# Mutating a nanobody against a Pseudomonas DUF2846 protein

The target is a DUF2846 domain-containing protein from Pseudomonas, and the sequence used may represent one domain of it.

Target sequence: MKRTVGLLALIGALHGCASVPMGDQATDNEMKRFGTIPDMSRIYIYRNETMGAAIKMTVTIDGRVIGATAANTYLVADVPAGPHTIGSDAENLTMLKVNTLPGKNIYVWQEVKMGFGYARSQLHLVPEAEGKEGVLETKLASSL

Starting nanobody: EVQLVESGGGLVQAGGSLRLSCVASGIGSSSYLMAWYRQPPGNERDWVATIAYGETYYADSVKGRFTVSRDNAKNTLYLQMNSLEPEDTATYYCWDNSNQIWGQGTLVTVSS

Modelled complex:
């Protein structure tokens, strides 16, 4: 590869493939094995759209900020089984209530809707097969 | 650029109260979502409280004892801490979501 490969790698590191801090590759690989935790639920929140590359959207679970997503990123959080409220902050805070089961992962698609003057989001609980495919199209962002 | 400056930390006896302030200064938009975190000595940073679009959220360990609020006119986030316990000893950090930044922290020490 030419000298420009080094520049592209530096740009990628500095930009993190998006405007959010990126998680490390080893953790991304591990999360993409979609392992389960017997006493917990793992929640994947992902954005697999190509629009809105510079738009950051904060994800919360039960008021706790998990991190922010950009285009083609995901976040993951482990929570106790039971009811949880997932939030997505774009223009306003939108919410999705879920009830998680022990040892079960759930997948939440963070849909980006480009509106007049700003992006909005909507959260969707999706079937496991769809969610896994969506997460595989993305890269892990750093959690707070 | 926006900077966050926490203040109000100090040494307090168990059962006492402190009020922390986080002043946002500099050129930038104020955030509708702000949070308090804390880092106990030798431990990871833990979430404490969030205020978002007028709603407040608390970690279980502080519910009923701590109150987060903000004064939009002063660009200031507050954390009122009552009934302090030694386990509340930590450096407390302010987080501003819009700018994705932390303050420098303020140390709270709760003695027995």
């Amino acid at each position: 590869m030419k000298r420009t490969v080094g520049l592209l790698a530096l740009i990628g590191a500095l930009h993190g493939c998006a405007s959010v801090p990126m998680g490390d590759q080893a953790t991304d690989n591990e999360m993409k094995r979609f392992g389960t935790i017997p006493d917990m639920s793992r929640i994947y929140i992902y954005r697999n759209e190509t629009m809105g590359a510079a738009i950051k959207m904060t994800v919360t679970i039960d008021g706790r900020v998990i991190g922010a997503t950009a285009a083609n990123t995901y976040l993951v959080a482990d929570v106790p089984a039971g009811p949880h409220t997932i939030g997505s902050d774009a223009e306003n805070l939108t919410m999705l209530k879920v009830n998680t089961l022990p040892g079960k992962n759930i997948y939440v698609w963070q849909e980006v809707k480009m509106g007049f003057g700003y992006a909005r989001s909507q959260l969707h609980l999706v079937p496991e097969a769809e969610g896994k495919e969506g997460v595989l199209e993305t890269k892990l962002a750093s959690s707070l | 650029e926006v900077q966050l400056v926490e203040s109000g930390g100090g040494l307090v006896q168990a059962g006492g109260s402190l009020r922390l302030s986080c002043v946002a200064s500099g050129i930038g938009s104020s955030s509708y979502l702000m949070a308090w975190y804390r880092q106990p000595p030798g431990n990871e940073r833990d979430w404490v409280a969030t205020i978002a679009y007028g709603e407040t959220y608390y970690a279980d360990s502080v519910k009923g004892r701590f109150t987060v609020s903000r004064d939009n006119a002063k660009n200031t986030l507050y954390l009122q801490m009552n009934s302090l316990e030694p386990e509340d000893t930590a450096t407390y950090y302010c987080w501003d979501n819009s700018n994705q930044i932390w303050g420098q922290g303020t140390l709270v020490t709760v003695s027995s």

The site comprises target strand residues T58, T60, R64, V65, T85, D89, L93, M95 and K97, and loop residues D62, G63, A90, E91 and N92. Numbering runs sequentially along each chain and follows no antibody scheme. All structures are computed, and every effect comes from comparing predicted interfaces, with nothing measured.

At the start, the nanobody's framework residue Y37 hydrogen-bonds to the backbone of target V65, while framework W47 rests against target G63 and R64. In CDR3, W95 touches target L144, and N97 hydrogen-bonds to target T58 and D89. Each round mutates the best nanobody so far, called the current lead, and is judged against it.

## Round 1: Y53F

In CDR2, Y53 hydrogen-bonds to target D89 and lies against D89, N92 and L93. Phenylalanine keeps its ring but lacks the hydroxyl.

The mutation is predicted to impair binding severely, and no reliable binding mode emerges. The bond to D89 may help hold the starting arrangement together.

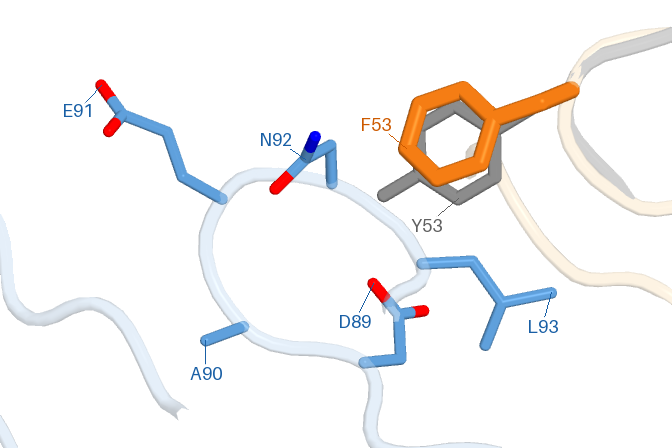
Y53F overlaid on the earlier pose, with the old side chain in gray, the new one in orange and target residues D89 to L93 in blue. In every panel, a dashed line is a polar contact in that particular model; the discussion ignores those that don't recur across predictions.

## Round 2: Y53V

A small, branched valine replaces the same tyrosine beside target D89, N92 and L93.

Predicted binding is far weaker, and the nanobody cannot be placed with confidence. Valine probably lacks the ring's reach, and its side chain cannot hydrogen-bond.

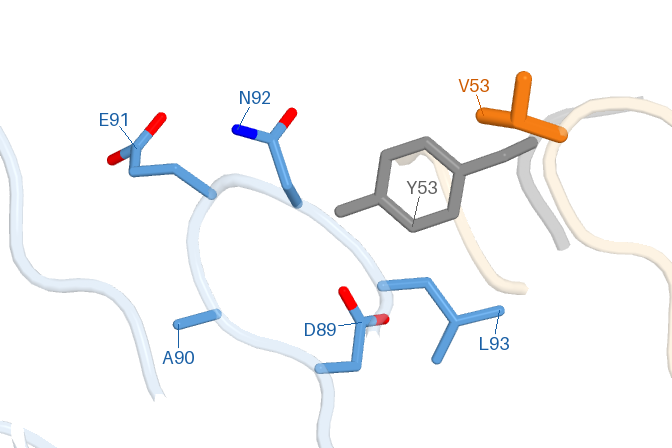
Y53V beside target D89, N92 and L93.

## Round 3: T50S

T50, also in CDR2, hydrogen-bonds to the backbone of target G63. Serine retains the hydroxyl and drops the methyl group.

This is predicted to impair binding and leaves the pose uncertain. The methyl may orient the hydroxyl or fill space next to the target loop.

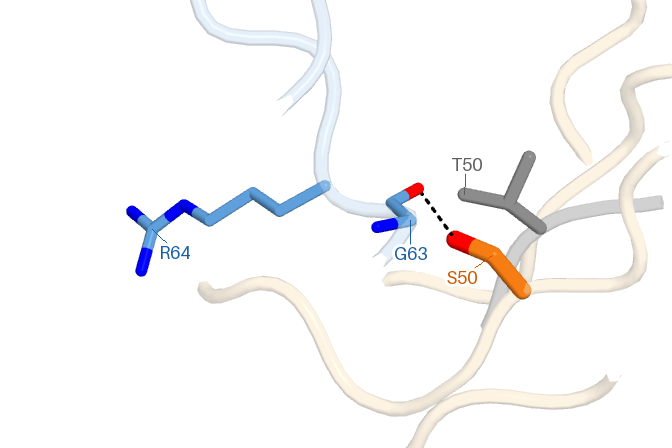
T50S near target G63 and R64.

## Round 4: Y57E

CDR2 residue Y57 rests on target G63. Glutamate exchanges its ring for a flexible acidic chain.

A large loss of binding is predicted, with no dependable pose. Lost ring packing and repulsion from nearby target D62 are both plausible causes.

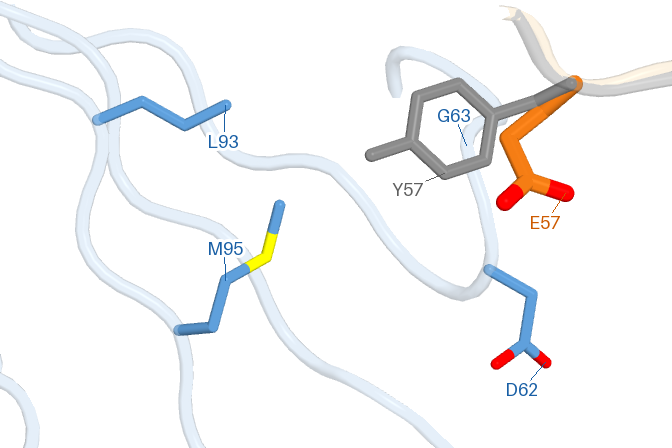
Y57E with target D62, G63, L93 and M95.

## Round 5: Y57D

Aspartate, a shorter acid, takes the place of the tyrosine lying on target G63.

It too is predicted to impair binding greatly. The complex is unresolved, but the two acids together suggest that adjusting length cannot make a carboxylate suit this position.

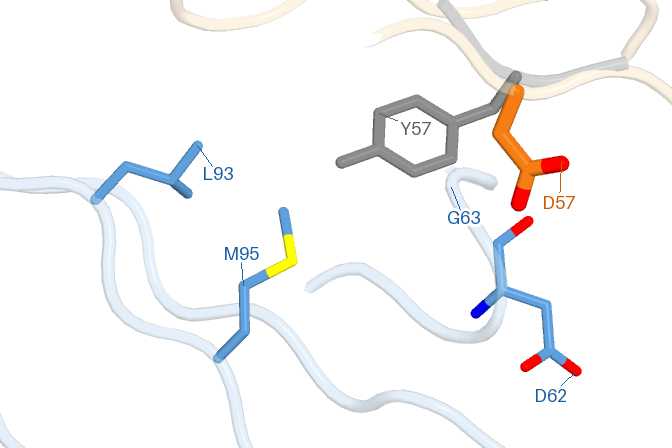
Y57D with target D62, G63, L93 and M95.

## Round 6: L33Y

L33 in CDR1 contacts target D89. Tyrosine introduces a larger side chain with a hydrogen-bonding tip.

Modelled binding falls sharply, and no convincing arrangement is found. The ring may be too bulky for the space that leucine occupies.

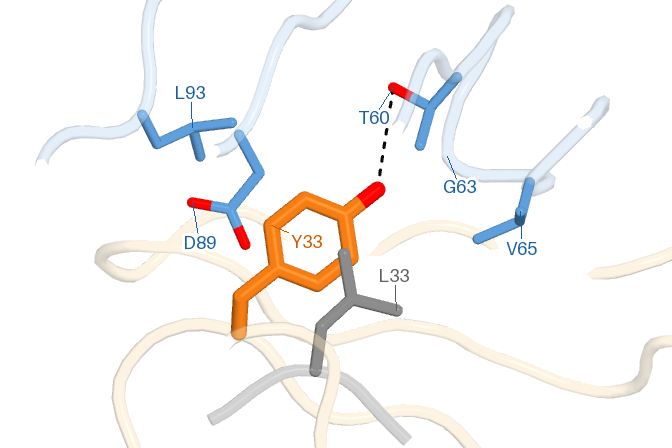
L33Y among target T60, G63, V65, D89 and L93.

## Round 7: Y57F

Phenylalanine removes only the hydroxyl from Y57, the ring next to target G63.

The mutation is predicted to improve binding, and the variant becomes the current lead. F57 contacts target D62, G63 and T85, and the nanobody shifts. Its Y32 now meets target L93, while its E55 lies against target M95 and forms a salt bridge with K97. Meanwhile, nanobody Y53 loses its contacts with target D89 and N92, including the hydrogen bond to D89. A less polar ring may settle more easily against this surface, allowing the wider rearrangement.

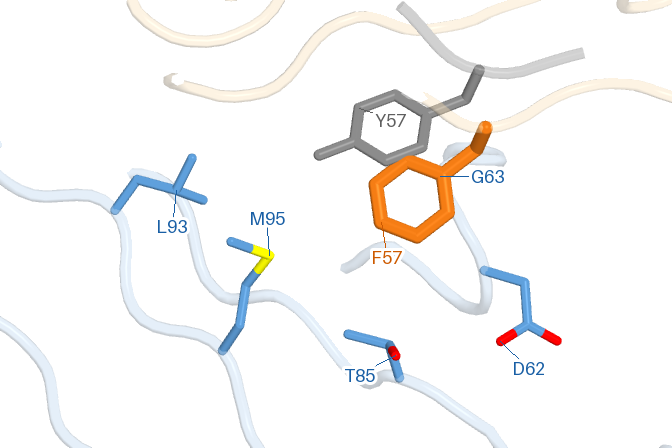
Y57F with target D62, G63, T85, L93 and M95.

## Round 8: Y53Q

In the current lead, Y53 touches target L93 and hydrogen-bonds to its backbone. Glutamine offers a slimmer, flexible polar chain.

Binding is predicted to improve greatly, so Y53Q/Y57F is carried forward. Q53 still touches L93 but lacks the backbone bond, so the contacts do not explain the gain. Glutamine may fit the shifted interface more easily than a rigid ring does.

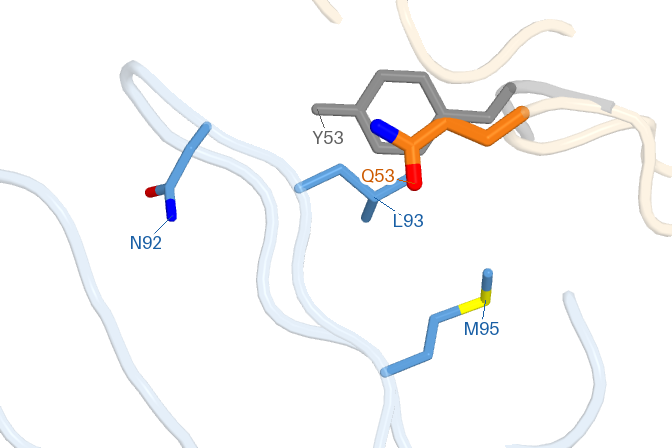
Y53Q beside target N92, L93 and M95.

## Round 9: T50R

T50 now sits against target G63 as well as bonding to its backbone. Arginine puts a long, positively charged chain there.

The prediction is a severe impairment of binding, without a trustworthy pose. Although acidic target D62 is nearby, there is probably too little room for arginine.

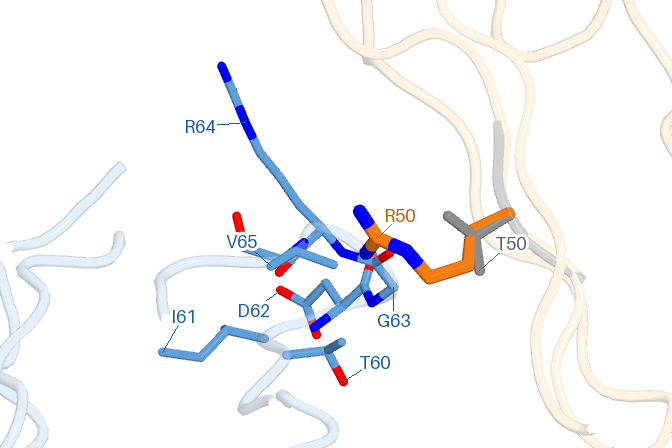
T50R overlaid on the earlier pose, with target T60 to V65.

## Round 10: L33V

L33 only grazes target T60 and D89 in the current lead. Valine is shorter and also hydrophobic.

This conservative change is predicted to impair binding strongly. V33 contacts target D89 and L93, but nanobody N97 loses its hydrogen bond to target T58. Leucine may therefore matter indirectly, by supporting the position of CDR3.

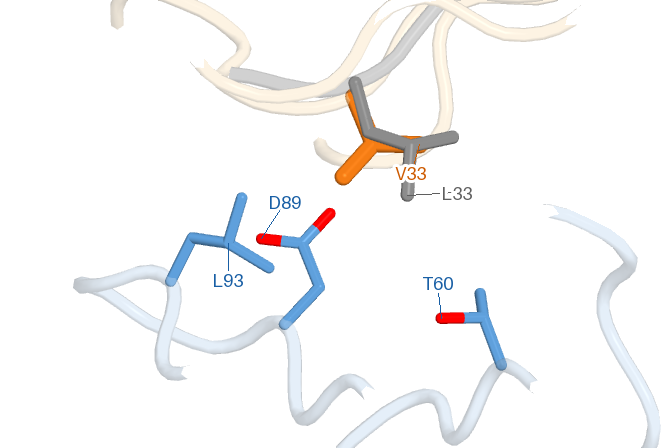
L33V with target T60, D89 and L93.

## Round 11: F57R

F57 lies against target D62, G63 and T85. Arginine replaces the ring with a positively charged chain.

Predicted binding deteriorates greatly, and the nanobody's placement is uncertain. Any attraction to D62 apparently fails to compensate for the lost ring.

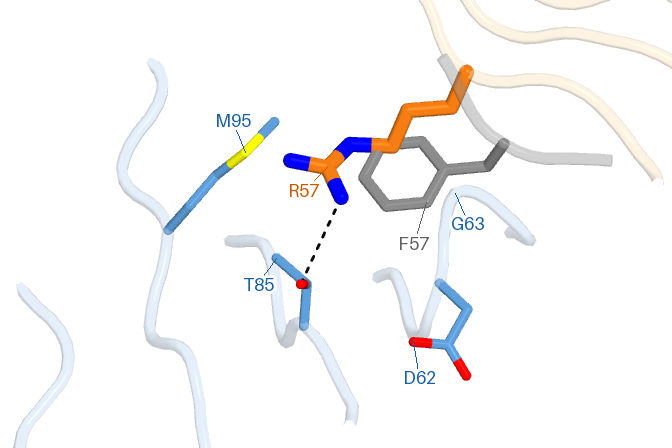
F57R near target D62, G63, T85 and M95.

## Round 12: F57H

Histidine substitutes a smaller, polar ring for the phenylalanine touching target D62, G63 and T85.

The exchange is predicted to impair binding heavily and yields no reliable complex. Aromatic character alone seems insufficient, so size or hydrophobicity probably matters too.

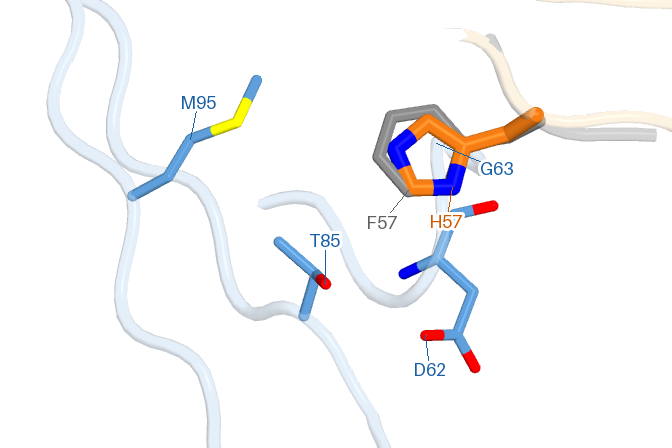
F57H near target D62, G63, T85 and M95.

## Round 13: L33P

L33, in light contact with target T60 and D89, becomes proline, which constrains the backbone.

A steep drop in predicted binding follows, with no settled pose. Proline also removes a backbone hydrogen-bond donor and may distort the end of CDR1.

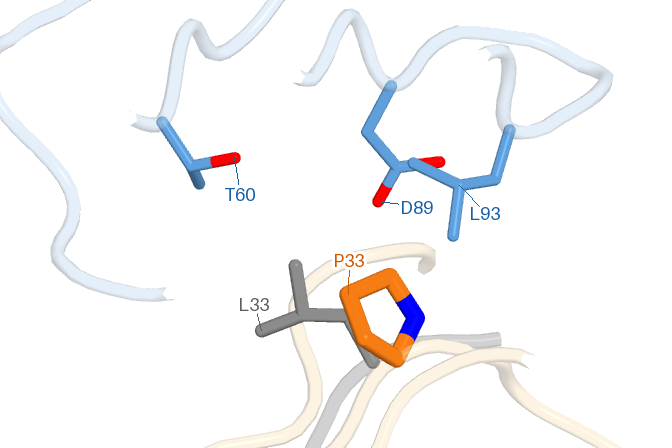
L33P with target T60, D89 and L93.

## Round 14: T50V

Valine mimics the shape of T50 but puts a methyl in place of the hydroxyl, at the position that bonds to target G63.

Binding is predicted to suffer greatly, and the pose is undefined. Together with the earlier serine variant, this suggests that both threonine's hydroxyl and its branched shape contribute.

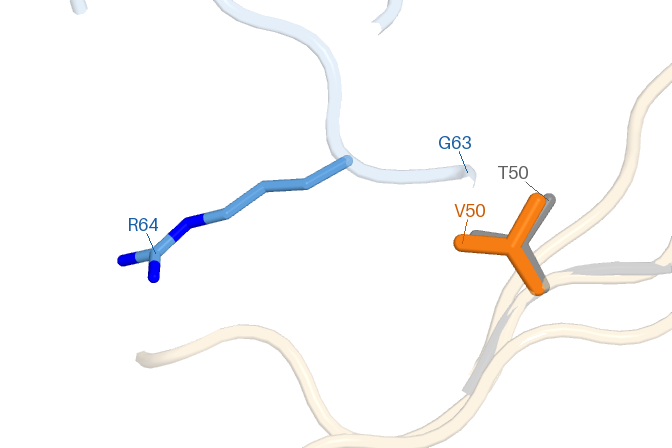
T50V overlaid on the earlier pose, with target G63 and R64.

## Round 15: F57T

Small, polar threonine replaces the ring covering target D62, G63 and T85.

This is predicted to impair binding severely. No credible pose results, possibly because threonine cannot span the same patch.

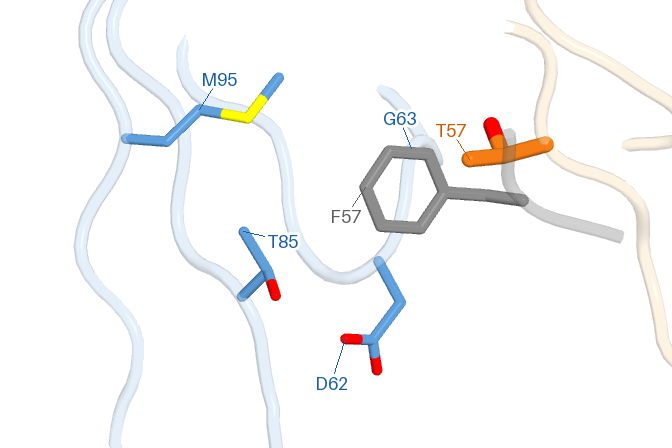
F57T near target D62, G63, T85 and M95.

## Round 16: Y32H

Y32 in CDR1 leans on target N92 and L93. Histidine supplies a smaller ring whose nitrogens can form hydrogen bonds.

Predicted binding improves, and the mutation joins the current lead. H32 keeps the contacts with N92 and L93 and adds a hydrogen bond to target D89. The gain plausibly comes from giving this carboxylate another partner while preserving the packing.

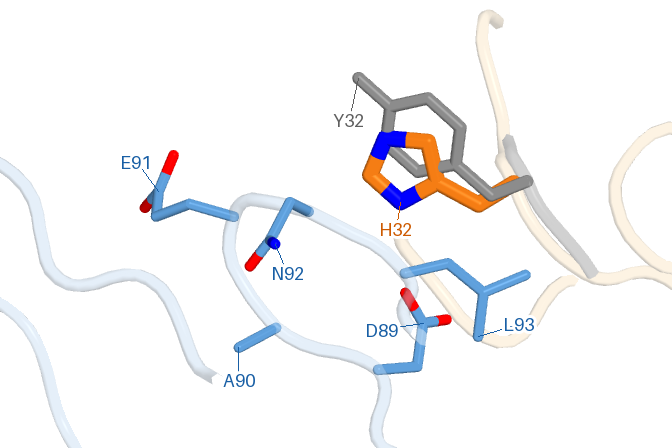
Y32H beside target D89, N92 and L93.

## Round 17: L33D

Aspartate places a negative charge where L33 brushes target T60 and D89.

The mutation is predicted to impair binding greatly, leaving no dependable arrangement. Repulsion from D89 and loss of hydrophobic support are likely contributors.

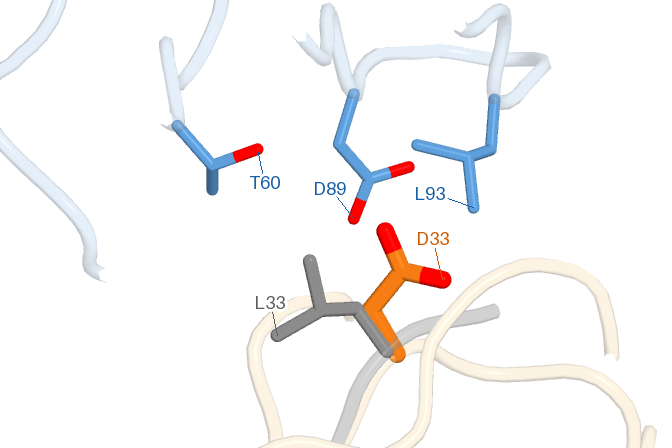
L33D overlaid on the earlier pose, with target T60, D89 and L93.

## Y32H/Y53Q/Y57F

The best design overall carries Y32H/Y53Q/Y57F. It is predicted to bind far better than the starting nanobody, and its interface is modelled with confidence.

Final nanobody: EVQLVESGGGLVQAGGSLRLSCVASGIGSSSHLMAWYRQPPGNERDWVATIAQGETFYADSVKGRFTVSRDNAKNTLYLQMNSLEPEDTATYYCWDNSNQIWGQGTLVTVSS

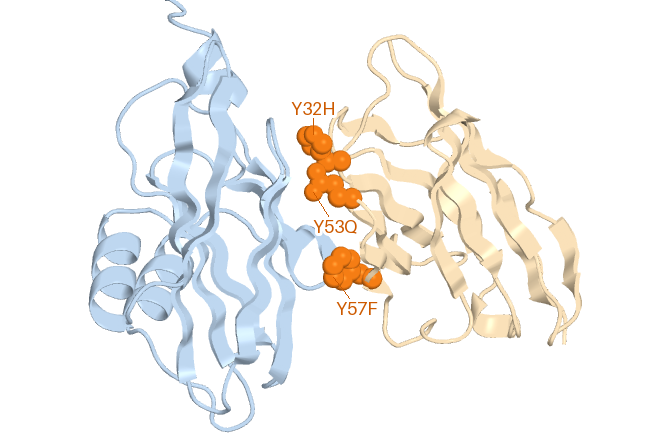
The whole complex, with the target in pale blue, the nanobody in pale orange and the Y32H/Y53Q/Y57F side chains as orange spheres.

## What this target wants from a binder

Around the target's D62 and G63 loop, the predictions favor a nonpolar phenyl ring at nanobody position 57 and threonine at 50 to bond with the G63 backbone. Near target N92 and L93, they favor histidine at 32, which also bonds to target D89, and flexible, polar glutamine at 53. Glutamine is tested only alongside F57, so its benefit may depend on the shifted pose. Leucine is preferred at 33 despite its slight direct contact.

The rest of the interface pairs nanobody W47 with target G63 and R64, nanobody E55 with target M95 and K97, and nanobody N97 with target T58 and D89. These contacts suggest keeping an aromatic, an acidic and a hydrogen-bonding side chain, respectively, although no mutation tests them.

The predictions disfavor charged or smaller polar residues at 57, serine, valine or arginine at 50, and tyrosine, valine, proline or aspartate at 33. In the starting pose, they also disfavor nonpolar phenylalanine or valine at 53.